Engineer: The target is a DUF2703 domain-containing protein from a Deltaproteobacteria bacterium.

Target sequence: MRKILVEYLRLEKEGNTCSRCASSEDVVKRVVREFSEENPGVEIELKEIPLDEKRIGESNTLRINGKDIKEILKTGEEIKTLCVSGCDMIGGTMYCNSFVYKGKVVDSLPEEMLREALRLVIDKA

Starting nanobody, numbered sequentially: QVQLVESGGGLVQAGGSLRLSCVVSGSISDYYEAGWYRQAPGKQRELVAAISFNGETYYVDSVKGRFTISKDNAKKTVYLQMNSLKPEDTADYFCNLHLILGRPSEVWGQGTQVTVSS

This is the structural model for those sequences.
């Protein structure tokens, strides 16, 4: 049984998160479930980590076995973009993590990006 | 090199409208975010409105429903439409860009004065 830890970090305030983080979290939950079903020798533990306002810059971060997904895929620089729904939550400007995937800046985690990263982690072990 | 040229400020009576423009000179991609800030005499500079790289907009409460930020990537221009102006909107207005995929990552305009008379 191969064990993999997936951590998803997002801002949480009064039980809510920003729209990009909610979208990313839904992708993470679904992909983790499906990937485990497709790979019976693999057990994935998912930790959803709430952040307070002091850690806004880490919001929308995904790690596999402690390593950021962007490092695993060797893709691009860390990119932060304006998170409008987060601005509404805190009453000020909020910048949080975005992804660069297939040459485009996207604010929610693409499903294919996570699947590729999980495959790489399995294949190296 | 990216530079911002602002225009559209001036004197207007309360209840009137102005449209501020911020023209981006230089070569940029569509991956930028913009904001309009204002500073009244003796006050700190404050955010008024912001627009994300994908077109989502944020407004401070004091201008919601009255001001609209927009951008035209083809014209490399950022706008602030200001309607139902009040004397308390009197300030220097500054355009700001954050370049997501470039250096320097932040650029400011020179400002344009808006004066709203009662």
């Amino acid at each position: 049984m191969r064990k993999i830890l997936v951590e998803y970090l997002r801002l949480e305030k009064e039980g809510n998160t920003c729209s990009r983080c909610a979208s990313s979290e839904d992708v993470v939950k679904r992909v983790v479930r499906e990937f485990s079903e497709e790979n019976p020798g693999v057990e994935i533990e998912l930790k959803e980590i709430p952040l307070d306002e002091k850690r806004i810059g880490e919001s929308n971060t995904l790690r596999i076995n402690g390593k950021d997904i962007k490092e695993i895929l060797k893709t691009g620089e860390e990119i932060k973009t304006l998170c409008v729904s987060g601005c509404d939550m805190i009453g000020g400007t909020m910048y949080c993590n975005s992804f660069v995937y297939k040459g485009k800046v996207v604010d929610s985690l693409p499903e294919e990006m996570l699947r590729e990263a999980l495959r790489l982690v399995i294949d190296k072990a | 090199q990216v530079q911002l040229v602002e225009s559209g400020g001036g004197l207007v009576q309360a209840g009137g409208s102005l449209r501020l423009s911020c023209v981006v000179s230089g070569s940029i991609s569509d991956y930028y975010e913009a904001g309009w800030y204002r500073q009244a005499p003796g006050k700190q500079r404050e955010l008024v409105a912001a627009i994300s790289f994908n077109g989502e907009t944020y407004y401070v409460d004091s201008v919601k429903g009255r001001f609209t930020i927009s951008k035209d990537n083809a014209k490399k221009t950022v706008y602030l439409q200001m309607n139902s102006l009040k004397p308390e909107d009197t300030a220097d207005y500054f355009c700001n860009l954050h370049l997501i995929l470039g250096r320097p990552s932040e650029v400011w305009g020179q400002g344009t004065q808006v004066t709203v008379s009662s």

Analyst: All structures and outcomes here are model predictions, untested by experiment.

Engineer: The starting nanobody is our reference. Its Y31 and F53 touch target V105, S52 meets target L82, and Y58 lies against target C87 and D88. Could Y31→H/S52→G/F53→L/Y58→R weaken the interaction?

Analyst: Yes, it likely weakens it greatly, and no reliable pose emerges. Replacing three large aromatic side chains together may sacrifice too much packing.

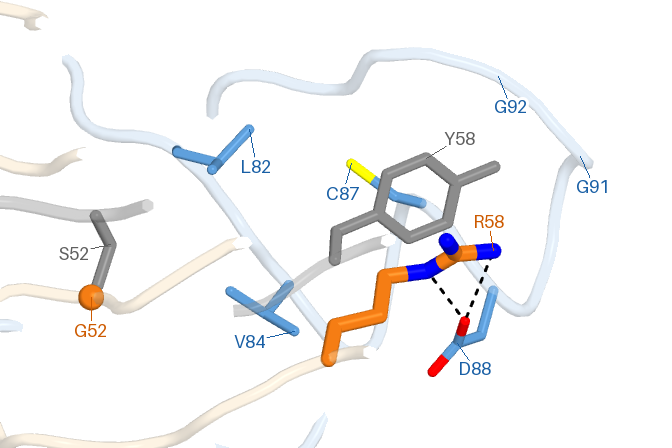
Y58→R and S52→G near target L82, C87 and D88, with old side chains gray, new ones orange and target residues blue. In every panel, a dashed line is a polar contact in that particular model; some don't hold up in repeat predictions, and the text doesn't count them.

Engineer: In CDR2, I51 grazes target L82, while E56 touches target V84 near the like-charged target D107. Is I51→L/E56→L likely to hurt?

Analyst: No, the interaction probably stays about the same, so the reference stands. L56 still meets target V84, suggesting that this contact needs no charge.

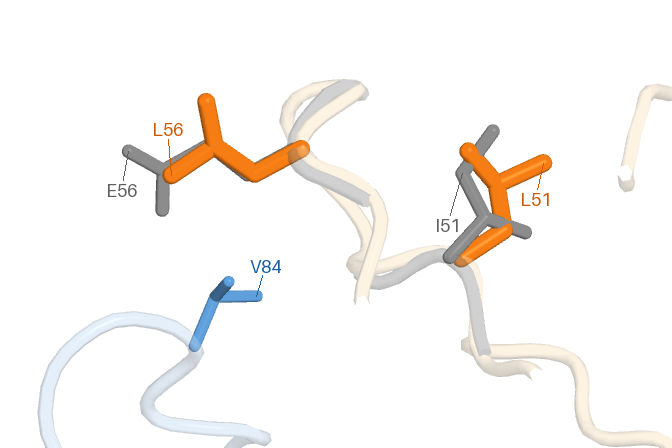
E56→L and I51→L with target V84.

Engineer: E33 in CDR1 rests on target T81 and L82, hydrogen-bonding to the latter's backbone. L101 in CDR3 touches target V105. True or false: E33→T/L101→M binds less well than the reference.

Analyst: True, predicted binding is weaker, with an uncertain pose. Threonine may be too short for that hydrogen bond, though L101→M could also contribute.

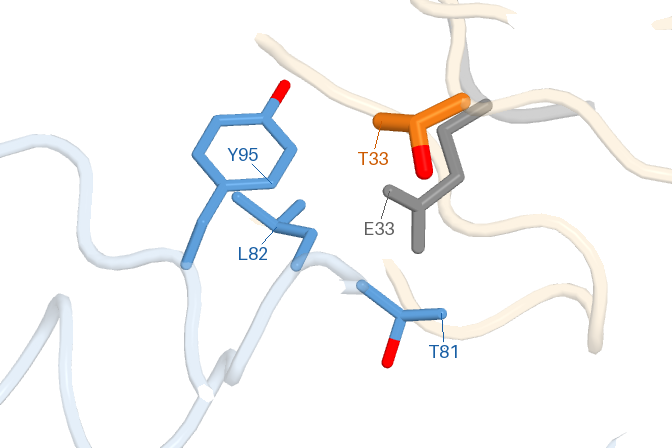
E33→T with target T81, L82 and Y95.

Engineer: N54 hydrogen-bonds to target D107, and Y58 covers target C87 and D88. Is the nanobody a worse binder after N54→Q/Y58→F?

Analyst: No, it should bind about the same, leaving the reference unchanged. F58 keeps both contacts, while Q54 only brushes target D107. Neither the tyrosine hydroxyl nor N54's hydrogen bond seems essential.

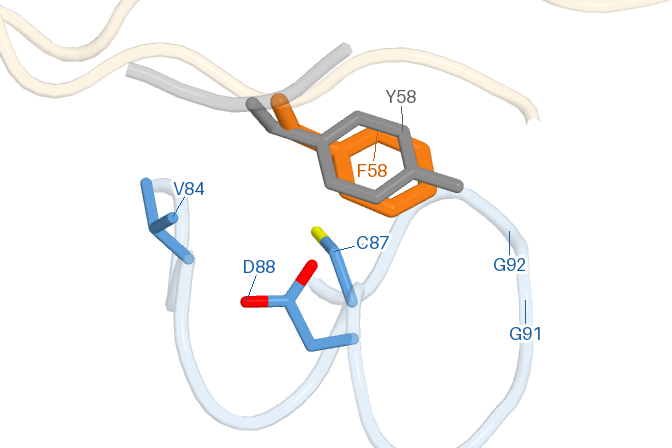
Y58→F with target V84, C87 and D88.

Engineer: Could E33→M/F53→M/N54→I/Y58→H weaken the interaction? These binder positions touch target L82, V105, D107 and D88, respectively.

Analyst: Yes, it likely weakens it sharply, with no dependable pose. Methionine cannot reproduce E33's hydrogen bond and lacks F53's flat face, but no single mutation can be blamed.

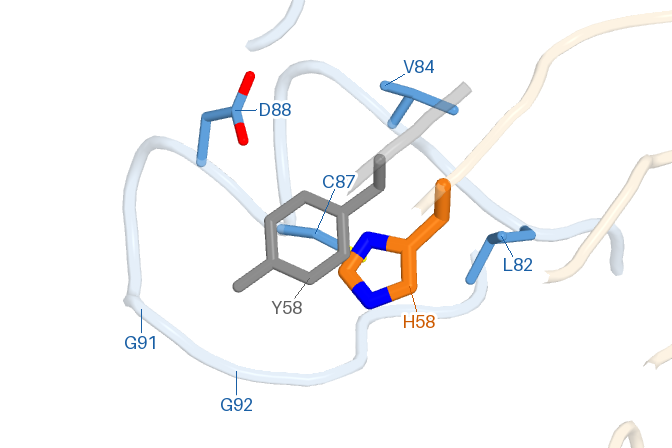
Y58→H with target V84, C87 and D88.

Engineer: T57 skims target V84, Y58 contacts target C87 and D88, and L101 meets target V105. Would T57→W/Y58→A/L101→D hurt?

Analyst: Yes, it likely hurts badly, and the pose is unresolved. Possibly alanine leaves a gap where the ring sat, and aspartate brings charge to a nonpolar patch.

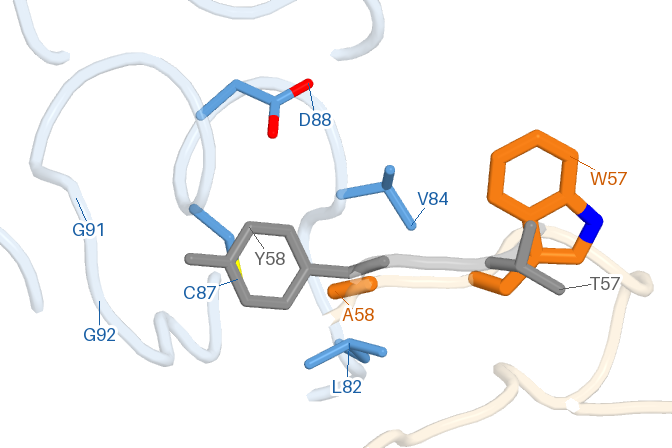
Y58→A and T57→W with target V84, C87 and D88.

Engineer: Y31 hydrogen-bonds to target V105's backbone, F53 touches target T81 and V105, and T57 and Y58 adjoin target V84 and D88, respectively. True or false: Y31→D/F53→L/T57→I/Y58→D binds less well.

Analyst: True, it is predicted to bind far less well, without a trustworthy pose. Three rings disappear, and D58 might repel target D88.

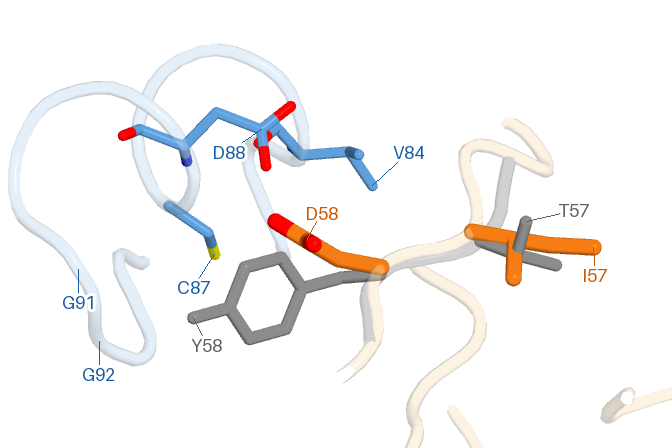
Y58→D and T57→I, overlaid on the reference pose, with target V84, C87 and D88.

Engineer: Is it a worse binder after Y31→I/S52→G/F53→N/Y58→N? The original residues contact target V105, L82, T81 and C87, respectively.

Analyst: Yes, it should bind much worse, and its placement is unclear. Small, polar asparagines are probably poor substitutes for rings lying on nonpolar surface.

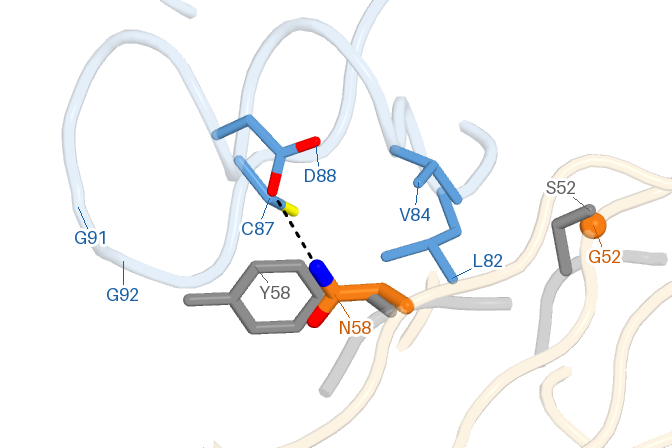
Y58→N and S52→G with target L82, C87 and D88.

Engineer: Y31 and F53 share target V105, while E33 and S52 share target L82. Could Y31→I/E33→H/S52→F/F53→V weaken the interaction?

Analyst: Yes, a large loss is expected, with no convincing pose. Phenylalanine may crowd target L82 while valine underfills position 53, although the effects cannot be separated.

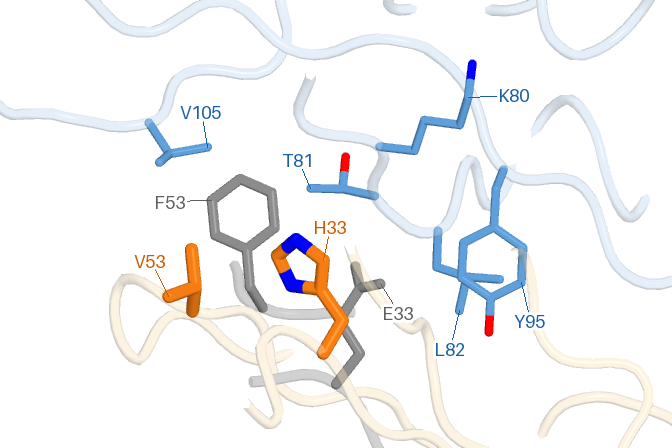
E33→H and F53→V with target T81, L82 and V105.

Engineer: Is Y31→R/F53→L/E56→Q/T57→D likely to hurt? The first pair touches target V105, and the second borders target V84.

Analyst: Yes, it likely hurts, and the pose is doubtful. Every design that removes the ring at 53 has fared worse, which hints at its importance, but each carries other mutations.

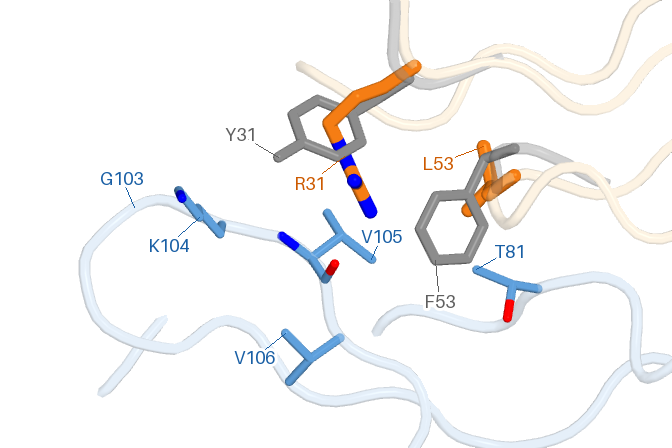
F53→L and Y31→R, overlaid on the reference pose, with target T81, K104 and V105.

Engineer: F53 sits on target T81 and V105, T57 grazes target V84, and A34 and E106 make no lasting contact. True or false: A34→N/F53→W/T57→K/E106→D binds less well.

Analyst: False, it is predicted to bind better and becomes the reference. W53 keeps both contacts and adds packing and a hydrogen bond to target D107, plausibly thanks to its larger ring and NH donor. Elsewhere, binder K64 forms a salt bridge with target D88, Y58 reaches target V84, and E56 no longer sits near target D107. The credit cannot go to tryptophan alone.

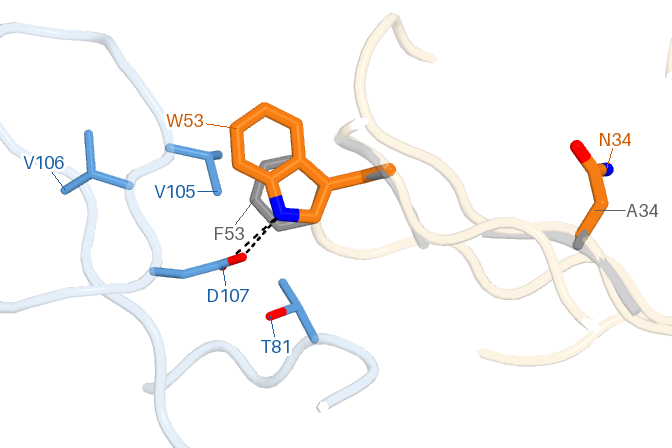
F53→W and A34→N with target T81, V105 and D107.

Engineer: In CDR2, S52 touches target L82 and Y59 brushes target D88. Is it a worse binder after S52→T/Y59→F?

Analyst: No, it should bind better, and both mutations carry forward. T52 stays on target L82, where its extra methyl may improve the fit, and framework L47 joins it. F59 remains peripheral. However, N54 loses its hydrogen bond and binder D61 approaches the like-charged target D88, so the contacts only partly explain the gain.

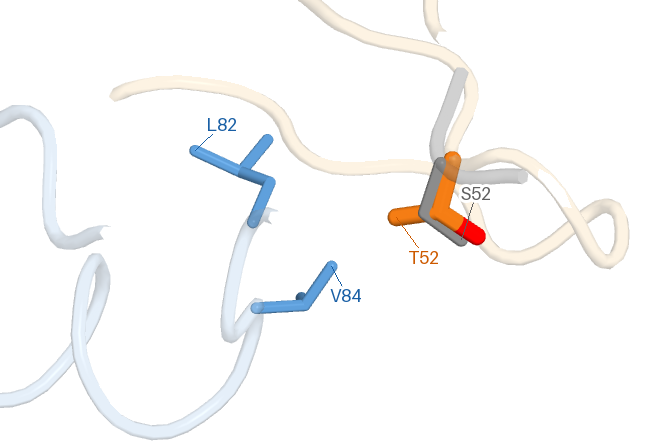
S52→T with target L82 and V84.

Engineer: L101 now lies against target I79 and V105, while D30 and L99 have no stable contacts. Could D30→S/L99→P/L101→N weaken the interaction?

Analyst: Unlikely; it should strengthen it, making this the reference. N101 hydrogen-bonds to target E77, binder R103 forms a salt bridge with that same glutamate, and I100 pairs backbone to backbone with target K80. Although P99 makes no steady contact, it may stiffen CDR3 in a suitable shape. These gains apparently outweigh losing W53's contacts with target D107 and Y31's packing on target V105.

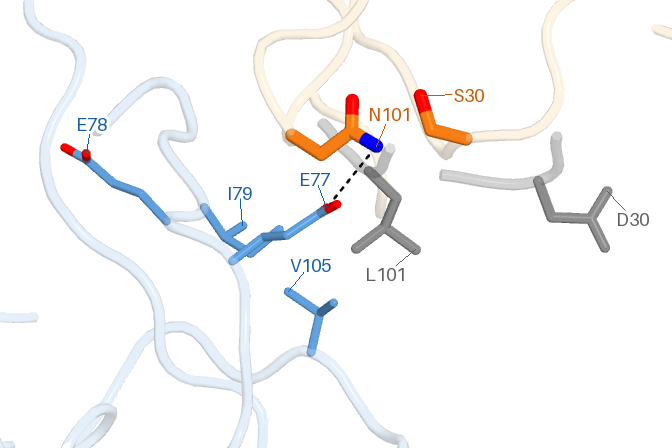
L101→N and D30→S with target E77, I79 and V105.

Engineer: E33 hydrogen-bonds to target L82's backbone. H98 does the same with target K80 and leans on target Y95. Would E33→W/H98→V hurt?

Analyst: Yes, it likely hurts severely, leaving no credible pose. Valine's side chain cannot hydrogen-bond, and tryptophan is a bulky stand-in for glutamate, so both anchors on this target strand may be lost.

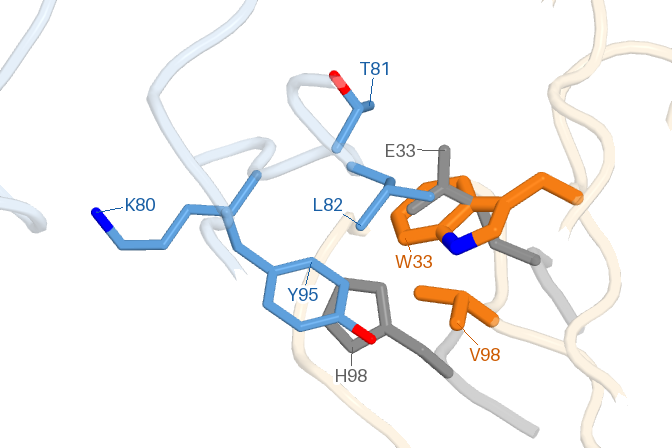
E33→W and H98→V with target K80, L82 and Y95.

Engineer: T52 contacts target L82, W53 and I100 share target T81 and V105, and R103 pairs with target E77. True or false: T52→S/W53→F/I100→V/R103→K binds less well.

Analyst: True, predicted binding drops. F53 keeps both contacts, but S52 hardly reaches target L82, V100 loses target V105, and K103 drops the salt bridge. L47's packing on target L82 and N101's hydrogen bond also disappear. Even conservative substitutions seem to shorten reach enough to matter together.

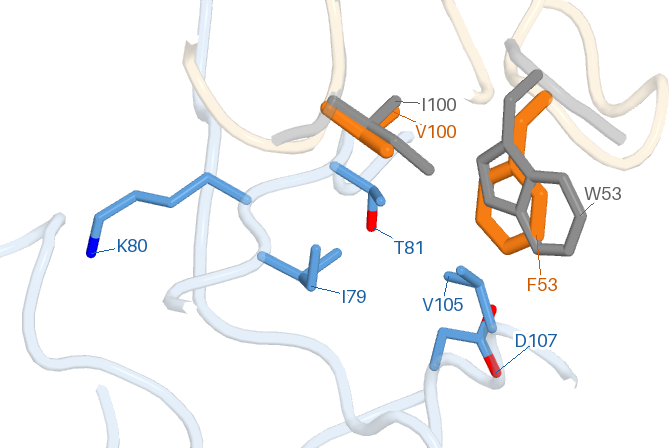
I100→V and W53→F with target I79, T81 and V105.

Engineer: Which design is best overall?

Analyst: The one carrying D30→S/A34→N/S52→T/F53→W/T57→K/Y59→F/L99→P/L101→N/E106→D. It is predicted to bind far better than the start, with a confidently modelled interface.

Final sequence: QVQLVESGGGLVQAGGSLRLSCVVSGSISSYYENGWYRQAPGKQRELVAAITWNGEKYFVDSVKGRFTISKDNAKKTVYLQMNSLKPEDTADYFCNLHPINGRPSDVWGQGTQVTVSS

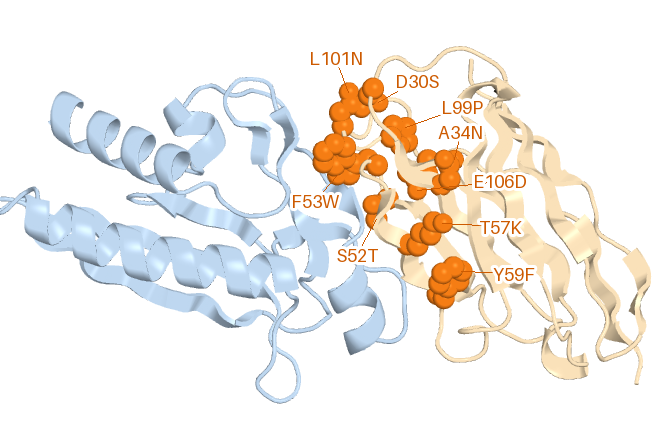
The final complex, with the target pale blue, the binder pale orange and side chains that differ from the start as orange spheres.

Engineer: What does this target want from a binder?

Analyst: The predictions favor hydrogen bonds to the backbone of target K80 and L82, supplied by binder E33, H98 and the backbone of I100. Around them, they favor close packing: tryptophan at 53 and isoleucine at 100 on target T81 and V105, threonine at 52 with L47 on target L82, and tyrosine or phenylalanine at 58 on target C87 and D88. The target's acidic edges suit donors and positive charges, with N101 and R103 at target E77 and K64 at target D88.

They disfavor replacing E33 or H98, removing the ring at 53, putting small or charged residues at 58, and trimming several contact side chains together. Since every design combines mutations, these single-position preferences remain inferences.